Substitutions in a nanobody directed at a CheY-like receiver

The target is a CheY-like receiver from Phenylobacterium, possibly one domain of a larger protein: MAAAARRVDPVRRILVVDDDEQLCELVTDILEDAGYEAHCIHNDRGAFSALSGVMAYAALVVDVNLGPGVTGFDVARFARQMRPTLPVLYVSGDSSEASFRAFGVPGSAFVEKPFPADELVRRLRLITGDNEA

The starting nanobody, numbered sequentially like the target, is: EVQLVESGGGLVQPGGSLRLSCAASGSTEGVNFKAWYRQAPGKGRELVAGISRSGATLYADSVKGRFTISRDNAKNTLYLQMNSLRPEDTAVYYCAFFDFNPDTGKYLDYWGQGTLVTVSS

Computed backbone of the complex, before any changes:
């Protein structure tokens, strides 16, 4: 039996990866208020394991800075090997726009911290094609 | 319960090669991600290379093009081929397996005891 086929049904589930636990929970709250289901992961190995599992996420929201040696760009590239069209939204706490343009996966978007809740949701809807305008 | 045993470490000159092996025993059915980490003296553990159940791979920038992760699922074994070794690669290398439960959002990690790699003239 292919367990993967049974886990693809949740259309609006978002994986959120941020080593700042308070911000990760804030993002989760913002997304849930907008009608998404969100899962919060605080480190690189949890993110790699979650992305390697059978759960289908509608998008990845990932902090660029996840600690030494691994970035949100690495997480997104790994995810795209398994799901080539997975929507990705990067979050960064500094002026990282140049890094995003250099290393962001195709079709991804970027928001800079601090961000308004509606801007986070707007960017996510744009890259997922969930247009409620 | 998963038990992991690394082997293949040793002393090698710069530019040399080593192949590390990680033999797993116990049930690995839930394992989604397998990786090699390393810890140099006075530093924290860092990811070297990883491989998913589906075969997707990732590498630390410092080892790209020199190291290759692979596995033999029938033997329940993870490998790291290390070429063009440098003194900076000197570390204890750890095999790690990760099991993630998407319904609870929790994961379990299993670690070996490590194998020492020394790159020195």
């Amino acid at each position: 039996m292919a367990a993967a086929a049974r886990r693809v049904d949740p259309v609006r589930r978002i994986l959120v990866v941020d080593d700042d636990e308070q911000l990760c929970e804030l993002v989760t709250d913002i997304l849930e208020d907008a009608g998404y289901e969100a899962h919060c992961i605080h480190n690189d190995r949890g993110a790699f394991s979650a992305l390697s599992g059978v759960m289908a996420y509608a998008a990845l929201v990932v902090d660029v800075n996840l600690g030494p040696g691994v970035t949100g760009f690495d997480v997104a590239r790994f995810a795209r090997q398994m799901r080539p069209t997975l929507p990705v939204l990067y979050v960064s706490g500094d002026s990282s726009e140049a890094s995003f343009r250099a290393f962001g996966v195709p079709g991804s978007a970027f928001v800079e911290k601090p961000f308004p809740a509606d801007e986070l949701v707007r960017r996510l809807r744009l890259i997922t094609g969930d247009n409620e305008a | 319960e998963v038990q992991l045993v690394e082997s293949g470490g040793g002393l090698v000159q710069p530019g040399g090669s080593l192949r590390l092996s990680c033999a797993a025993s116990g049930s690995t059915e839930g394992v989604n991600f397998k990786a090699w980490y390393r810890q140099a003296p006075g530093k924290g553990r860092e990811l070297v290379a990883g491989i998913s159940r589906s075969g997707a791979t990732l590498y630390a920038d410092s080892v790209k093009g020199r190291f290759t992760i692979s596995r033999d699922n029938a033997k329940n074994t993870l490998y790291l081929q290390m070429n063009s070794l440098r003194p900076e690669d000197t570390a204890v290398y750890y095999c790690a397996f990760f099991d993630f439960n998407p319904d609870t959002g929790k994961y379990l990690d299993y670690w070996g005891q490590g194998t020492l790699v020394t790159v020195s003239s």

All structures and outcomes here are computed predictions, not experimental measurements.

The first variant combines p.Val31Ile and p.Phe98Asp. Val31 in CDR1 has no steady target contact, while Phe98 in CDR3 packs against target Arg45. The model says the pair leaves the interface about as strong as before, so the starting design remains the current lead. Ile31 also lacks steady contact, but Asp98 forms a salt bridge with Arg45 and a backbone hydrogen bond to target Ser49. These polar bonds may simply offset the lost aromatic packing.

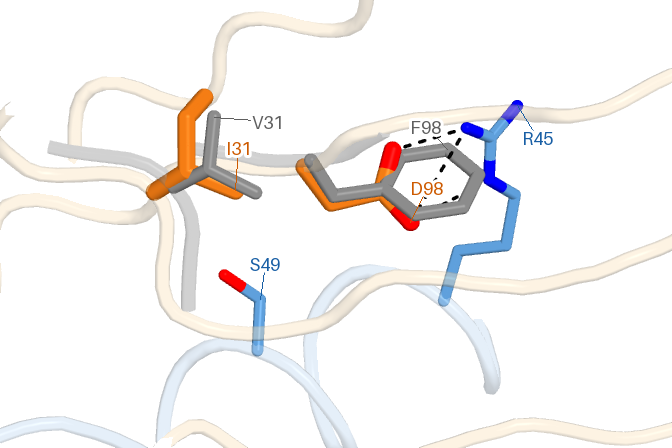
The sites of p.Phe98Asp and p.Val31Ile with target Arg45 and Ser49, showing old side chains in gray, new ones in orange and target residues in blue. Throughout, dashed lines are the polar contacts of just the one model drawn; the discussion ignores those that don't recur across predictions.

Next come p.Ala56Val and p.Asp99Glu. Ala56 in CDR2 rests on target Gln81 and Met82, and Asp99 in CDR3 only grazes target Ser49. Our model suggests that the pair enhances recognition, and this variant becomes the current lead. Both positions keep their partners, and binder Ser52 gains contact with Met82. Valine may cover the nonpolar methionine more fully, although neither substitution is tested alone.

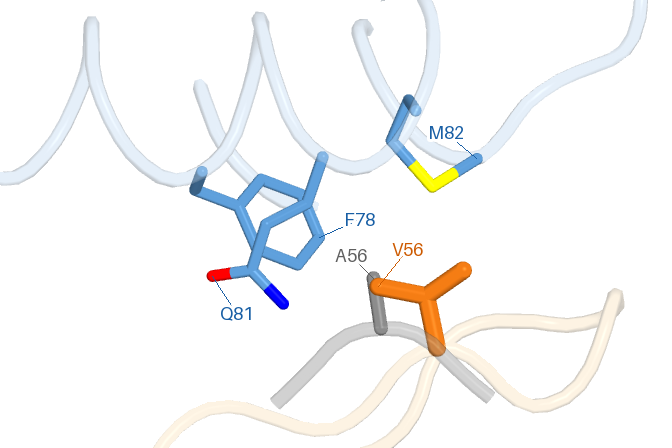
The p.Ala56Val site beside target Phe78, Gln81 and Met82.

The substitutions p.Ser54Phe and p.Phe100Ile replace a CDR2 serine at the edge of target Met82 and a CDR3 ring lying on target Ser49 and Ala50. With both, the nanobody likely ranks far below the current lead as a binder. Phe54 packs on Met82 and Ile100 adds target Ile41, but binder Thr57 loses its backbone hydrogen bond to target Gln81, and binder Tyr107 leaves target Arg45. The new hydrophobic contacts may come at the cost of fit elsewhere.

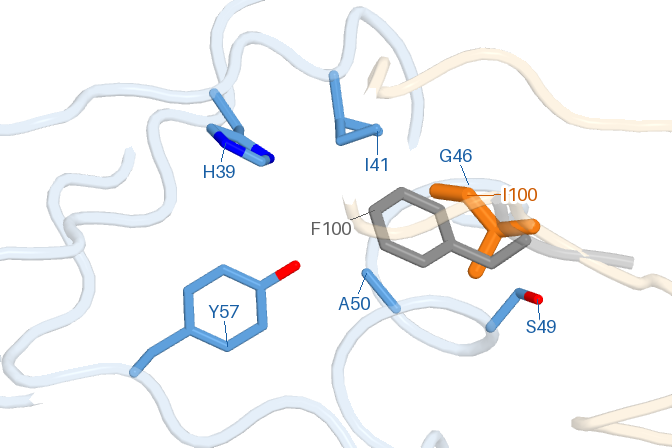
The p.Phe100Ile site with target residues including Ile41, Ser49 and Ala50.

Another variant carries p.Phe33Asp and p.Ser52Val. Phe33 in CDR1 packs against target Phe48, Ser49 and Phe78, and binder Ser52 in CDR2 against target Met82. The pair likely disfavors complex formation strongly, and no reliable bound arrangement emerges. Burying a carboxylate against two aromatic rings would be costly, though the valine may contribute too.

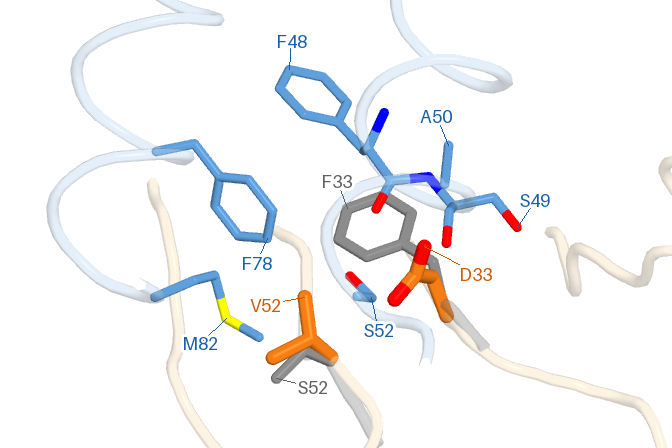
The p.Phe33Asp and p.Ser52Val variant laid onto the earlier pose, near target Phe48, Ser49, Phe78 and Met82.

In the pairing of p.Thr57Val and p.Phe100Leu, the first removes the CDR2 threonine with a backbone hydrogen bond to target Gln81, and the second the ring over target Ser49 and Ala50. The model says they greatly weaken the interface, and it cannot place the binder with confidence. Leucine may be a poor stand-in for a flat ring, but the lost threonine hydroxyl could also matter.

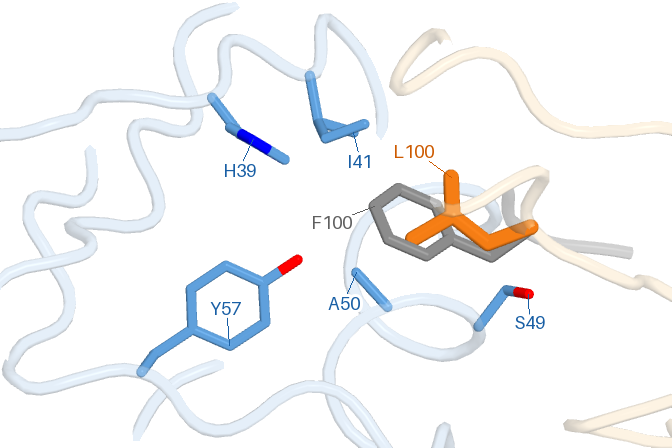
The p.Phe100Leu site among target His39, Ile41, Ser49, Ala50 and Tyr57.

The substitutions p.Ser52Thr and p.Phe98His alter residues packed against target Met82 and Arg45, respectively. Our model suggests that they severely hinder recognition. The binding geometry is uncertain, so contacts offer no explanation, although threonine's extra methyl group might crowd the serine's site.

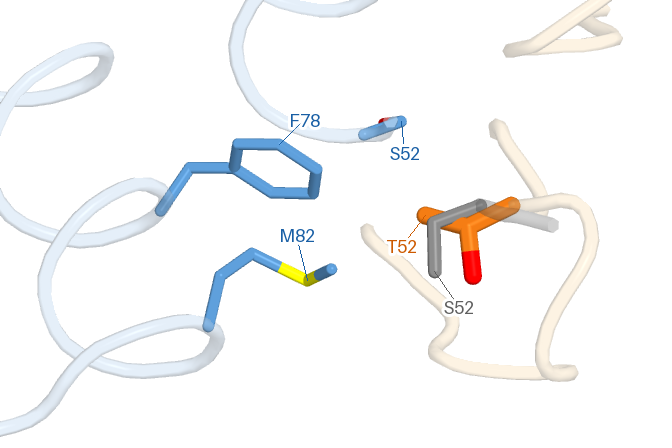
The p.Ser52Thr site with target Ser52, Phe78 and Met82.

A further variant joins p.Ser52Glu, beside target Met82, with p.Phe100Leu, over target Ser49 and Ala50. The resulting binder likely ranks far below the current lead and has no dependable pose. A charge next to methionine could be unfavorable, but Leu100 also appears in an earlier poorly ranked variant, so the glutamate cannot be singled out.

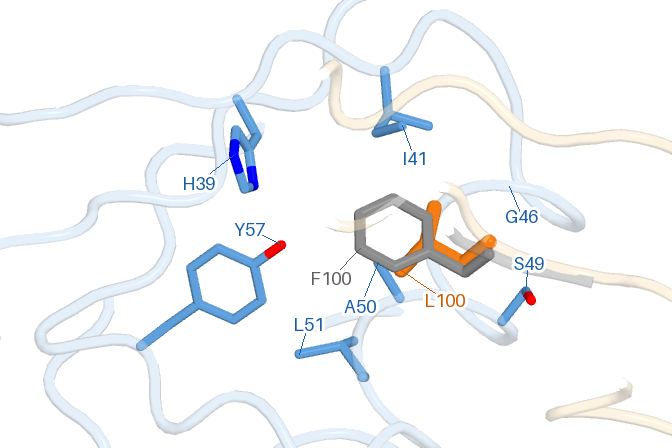
The p.Phe100Leu site, with the variant laid onto the earlier pose, near target Ile41, Ser49, Ala50 and Tyr57.

Two CDR3 rings change in p.Phe98Tyr and p.Tyr107Asn. Phe98 lies on target Arg45, while Tyr107 packs against target Asn43, Arg45 and Gly46 and hydrogen-bonds to Asn43. The pair likely disfavors complex formation by a wide margin. Tyr98 keeps Arg45 and gains a backbone hydrogen bond to target Ser49, whereas Asn107 only brushes Gly46. Lost packing at position 107 is the more plausible cause.

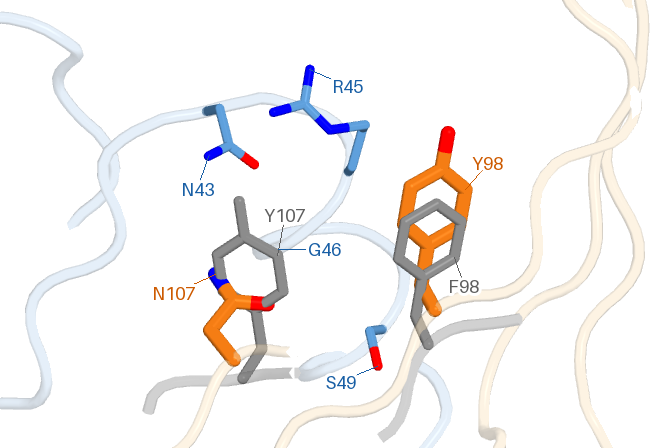
The p.Tyr107Asn and p.Phe98Tyr sites with target Asn43, Arg45, Gly46 and Ser49.

The single substitution p.Val56Leu lengthens the side chain resting on target Gln81 and Met82. The model says it weakens the interface. Leu56 additionally reaches target Phe78, but binder Ser52 loses Met82 and binder Thr57 loses its hydrogen bond to Gln81. The larger residue appears to nudge its CDR2 neighbors out of place.

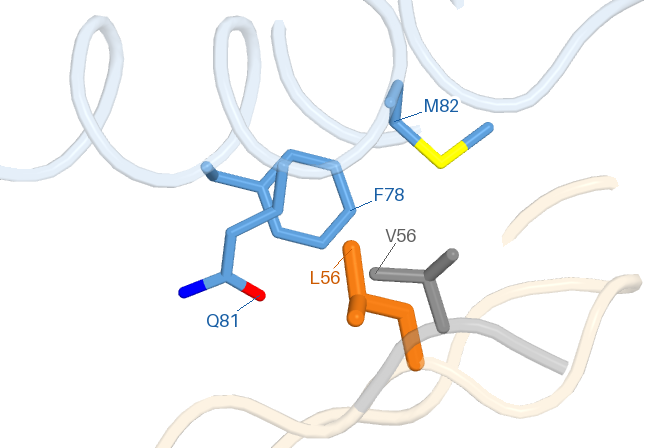
The p.Val56Leu site against target Phe78, Gln81 and Met82.

Next are p.Asn32His and p.Gly105Ser. Asn32 in CDR1 packs against target Ser52 and Gly53, and Gly105 in CDR3 skims target His39, Cys40 and Ile41. Our model suggests that the pair greatly hinders recognition. His32 adds target Ser49 and Ser105 remains peripheral, but three other binder contacts vanish: the hydrogen bonds from Tyr37 to target Asp44 and from Thr57 to target Gln81, and the packing of Leu47 on target Phe48. Such scattered losses suggest that the whole nanobody shifts.

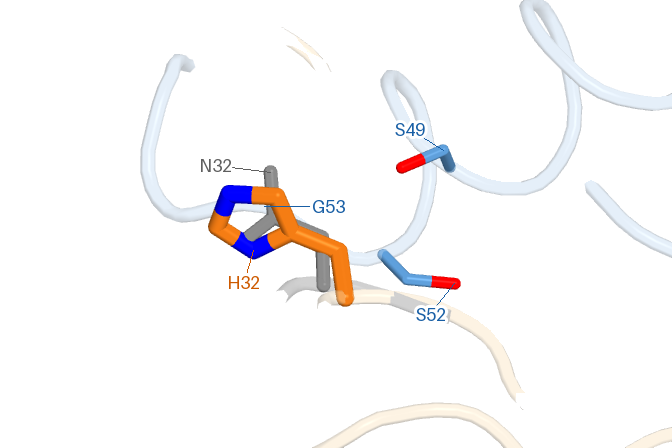
The p.Asn32His site beside target Ser49, Ser52 and Gly53.

The substitution p.Phe33Leu changes only the ring that meets target Phe48, Ser49 and Phe78. With it, the binder likely ranks far below the current lead, and its placement becomes uncertain. Since leucine is also nonpolar, this aromatic patch probably needs the size and flat face of a ring.

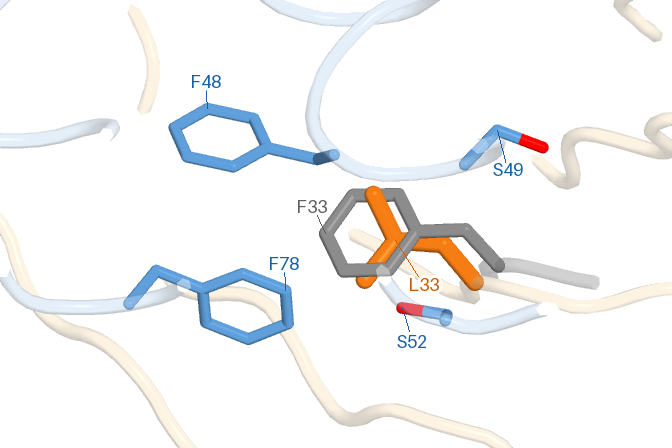
The p.Phe33Leu site with target Phe48, Ser49, Ser52 and Phe78.

In CDR3, p.Asp109Glu adds a methylene group to a residue that forms a salt bridge with target Arg45. The substitution likely favors complex formation, and the variant becomes the current lead. Glu109 keeps the bridge and also packs against the arginine, while binder Tyr107 trades Arg45 for target Ile41. The extra reach seems to allow charge pairing and close packing together.

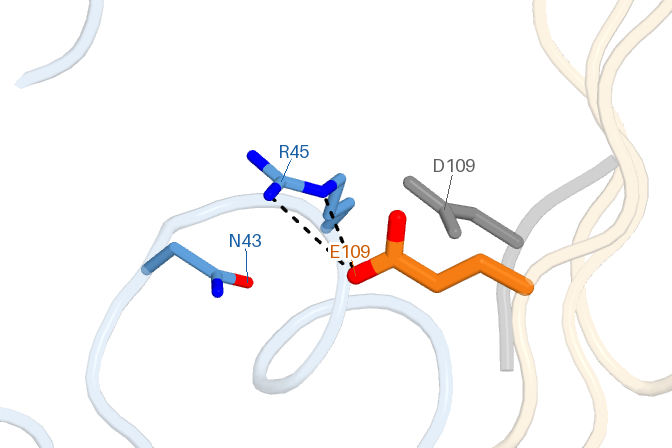
The p.Asp109Glu site near target Asn43 and Arg45.

The substitution p.Phe100Gln puts an amide in place of the ring, which now contacts target Ser49, Ala50 and Tyr57. The model says this weakens the interface. Gln100 hydrogen-bonds to target His39 and Tyr57 and keeps Ala50, but no longer packs on Ser49, and binder Tyr107 loses target Ile41. The new bonds apparently do not repay the loss of the ring's broad surface.

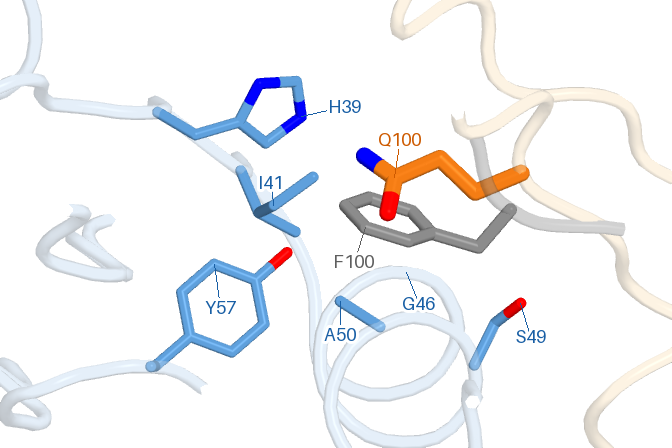
The p.Phe100Gln site with target residues including His39, Ser49, Ala50 and Tyr57.

Further along CDR3 lie p.Pro102Asp and p.Thr104Tyr. Pro102 makes a backbone hydrogen bond to target Arg13, and Thr104 has only marginal contact with target His39. Our model suggests that the pair hinders recognition. Asp102 forms a salt bridge with Arg13, packs on target Met55 and hydrogen-bonds to target Tyr57, while Tyr104 finds no steady partner. These contacts do not explain the decline, which might reflect the loss of proline's rigidity.

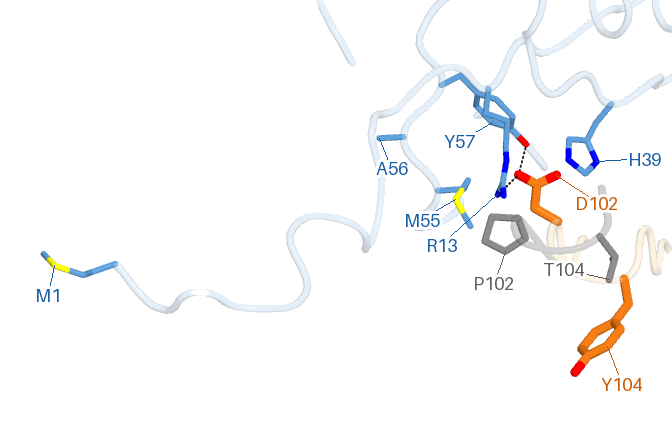
The p.Pro102Asp and p.Thr104Tyr sites with target residues including Arg13, His39, Met55 and Tyr57.

Another variant combines p.Ser52Lys and p.Asp103Gly. Binder Ser52 contacts target Ser52 and Met82, while Asp103 in CDR3 grazes target Glu37 and His39. With these substitutions, the binder likely ranks far below the current lead. Lys52 keeps both partners and Gly103 has none, but binder Phe33 loses target Phe78, and binder Val56 yields target Gln81 and Met82 to binder Leu58. The long lysine may pry this region out of register, consistent with the poor predictions for every variant that enlarges residue 52, though none does so alone.

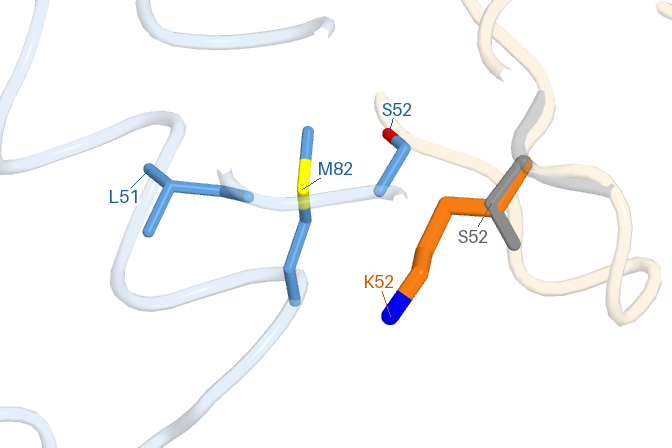
The p.Ser52Lys site with the old binder laid onto the new pose, near target Leu51, Ser52 and Met82.

The substitutions p.Phe98Pro and p.Tyr107Leu replace the ring on target Arg45 and the ring that packs on target Ile41 and Gly46 and hydrogen-bonds to target Asn43. Together they likely favor complex formation, and the variant becomes the current lead. Pro98 packs against Arg45 and target Ser49, with a backbone hydrogen bond to the latter, and Leu107 packs only on Gly46. Binder Phe100 gains Ile41 and a backbone hydrogen bond to Ser49. Proline may brace the loop while leucine preserves packing that asparagine could not, but their contributions cannot be separated.

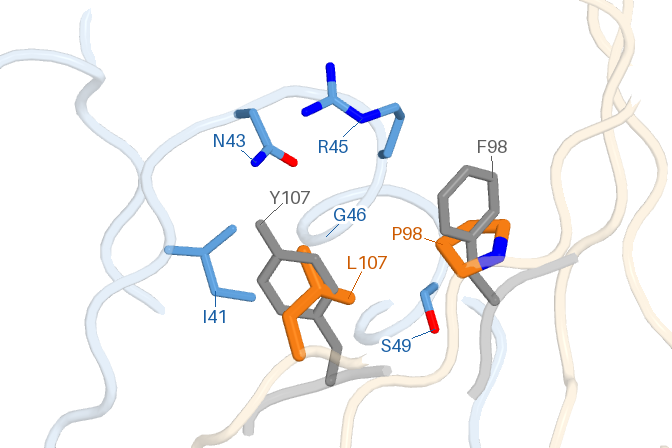
The p.Tyr107Leu and p.Phe98Pro sites with target Ile41, Asn43, Arg45, Gly46 and Ser49.

The pair p.Ser54Asn and p.Pro98Asn changes the serine on the fringe of target Met82 and the proline against target Arg45 and Ser49. The model says the interface weakens. Asn54 stays marginal, and Asn98 keeps the backbone hydrogen bond to Ser49 but packs on neither residue. Asparagine offers neither proline's packing nor aspartate's charge, which may account for the result.

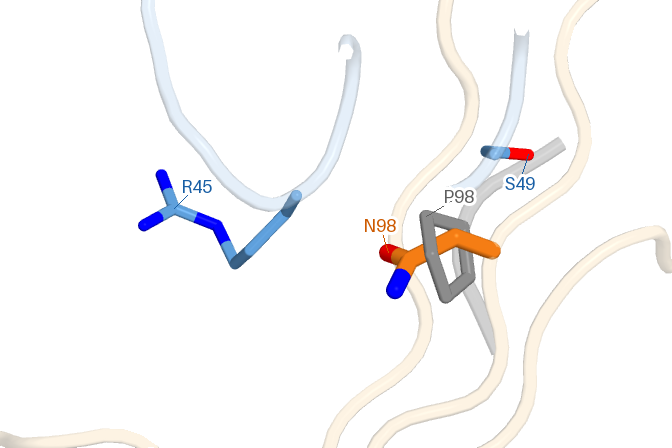
The p.Pro98Asn site beside target Arg45 and Ser49.

The best design overall carries p.Ala56Val, p.Phe98Pro, p.Asp99Glu, p.Tyr107Leu and p.Asp109Glu, and is predicted to bind far better than the starting nanobody, with a confidently modelled interface: EVQLVESGGGLVQPGGSLRLSCAASGSTEGVNFKAWYRQAPGKGRELVAGISRSGVTLYADSVKGRFTISRDNAKNTLYLQMNSLRPEDTAVYYCAFPEFNPDTGKLLEYWGQGTLVTVSS

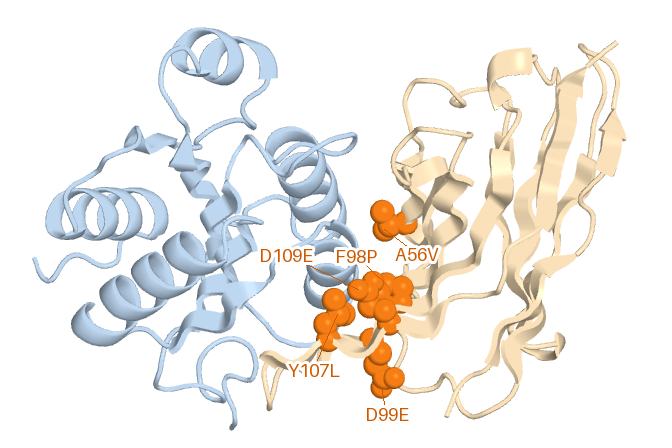
The whole final complex, with the target in pale blue, the binder in pale orange and the side chains that differ from the start as orange spheres.

Against this target, the predictions favor aromatic rings at two binder positions: Phe33 on target Phe48, Ser49 and Phe78, and Phe100 across target Ile41, Ser49 and Ala50. Framework Leu47 and CDR2 Leu58 add nonpolar contact with Phe48. Near target Gln81 and Met82, compact residues fare best, with serine at 52 and valine at 56 alongside the backbone hydrogen bond from Thr57. Target Arg45 is best met by a glutamate at 109, amid packing from binder Tyr37, Pro98 and Trp111. Proline at 98 and leucine at 107 are favored as a pair.

The predictions argue against aliphatic or polar replacements for Phe33 and Phe100, against leucine at 56 and, less certainly, against extra bulk at 52 or asparagine at 98 or 107. A new contact is a doubtful bargain when it displaces those already in place.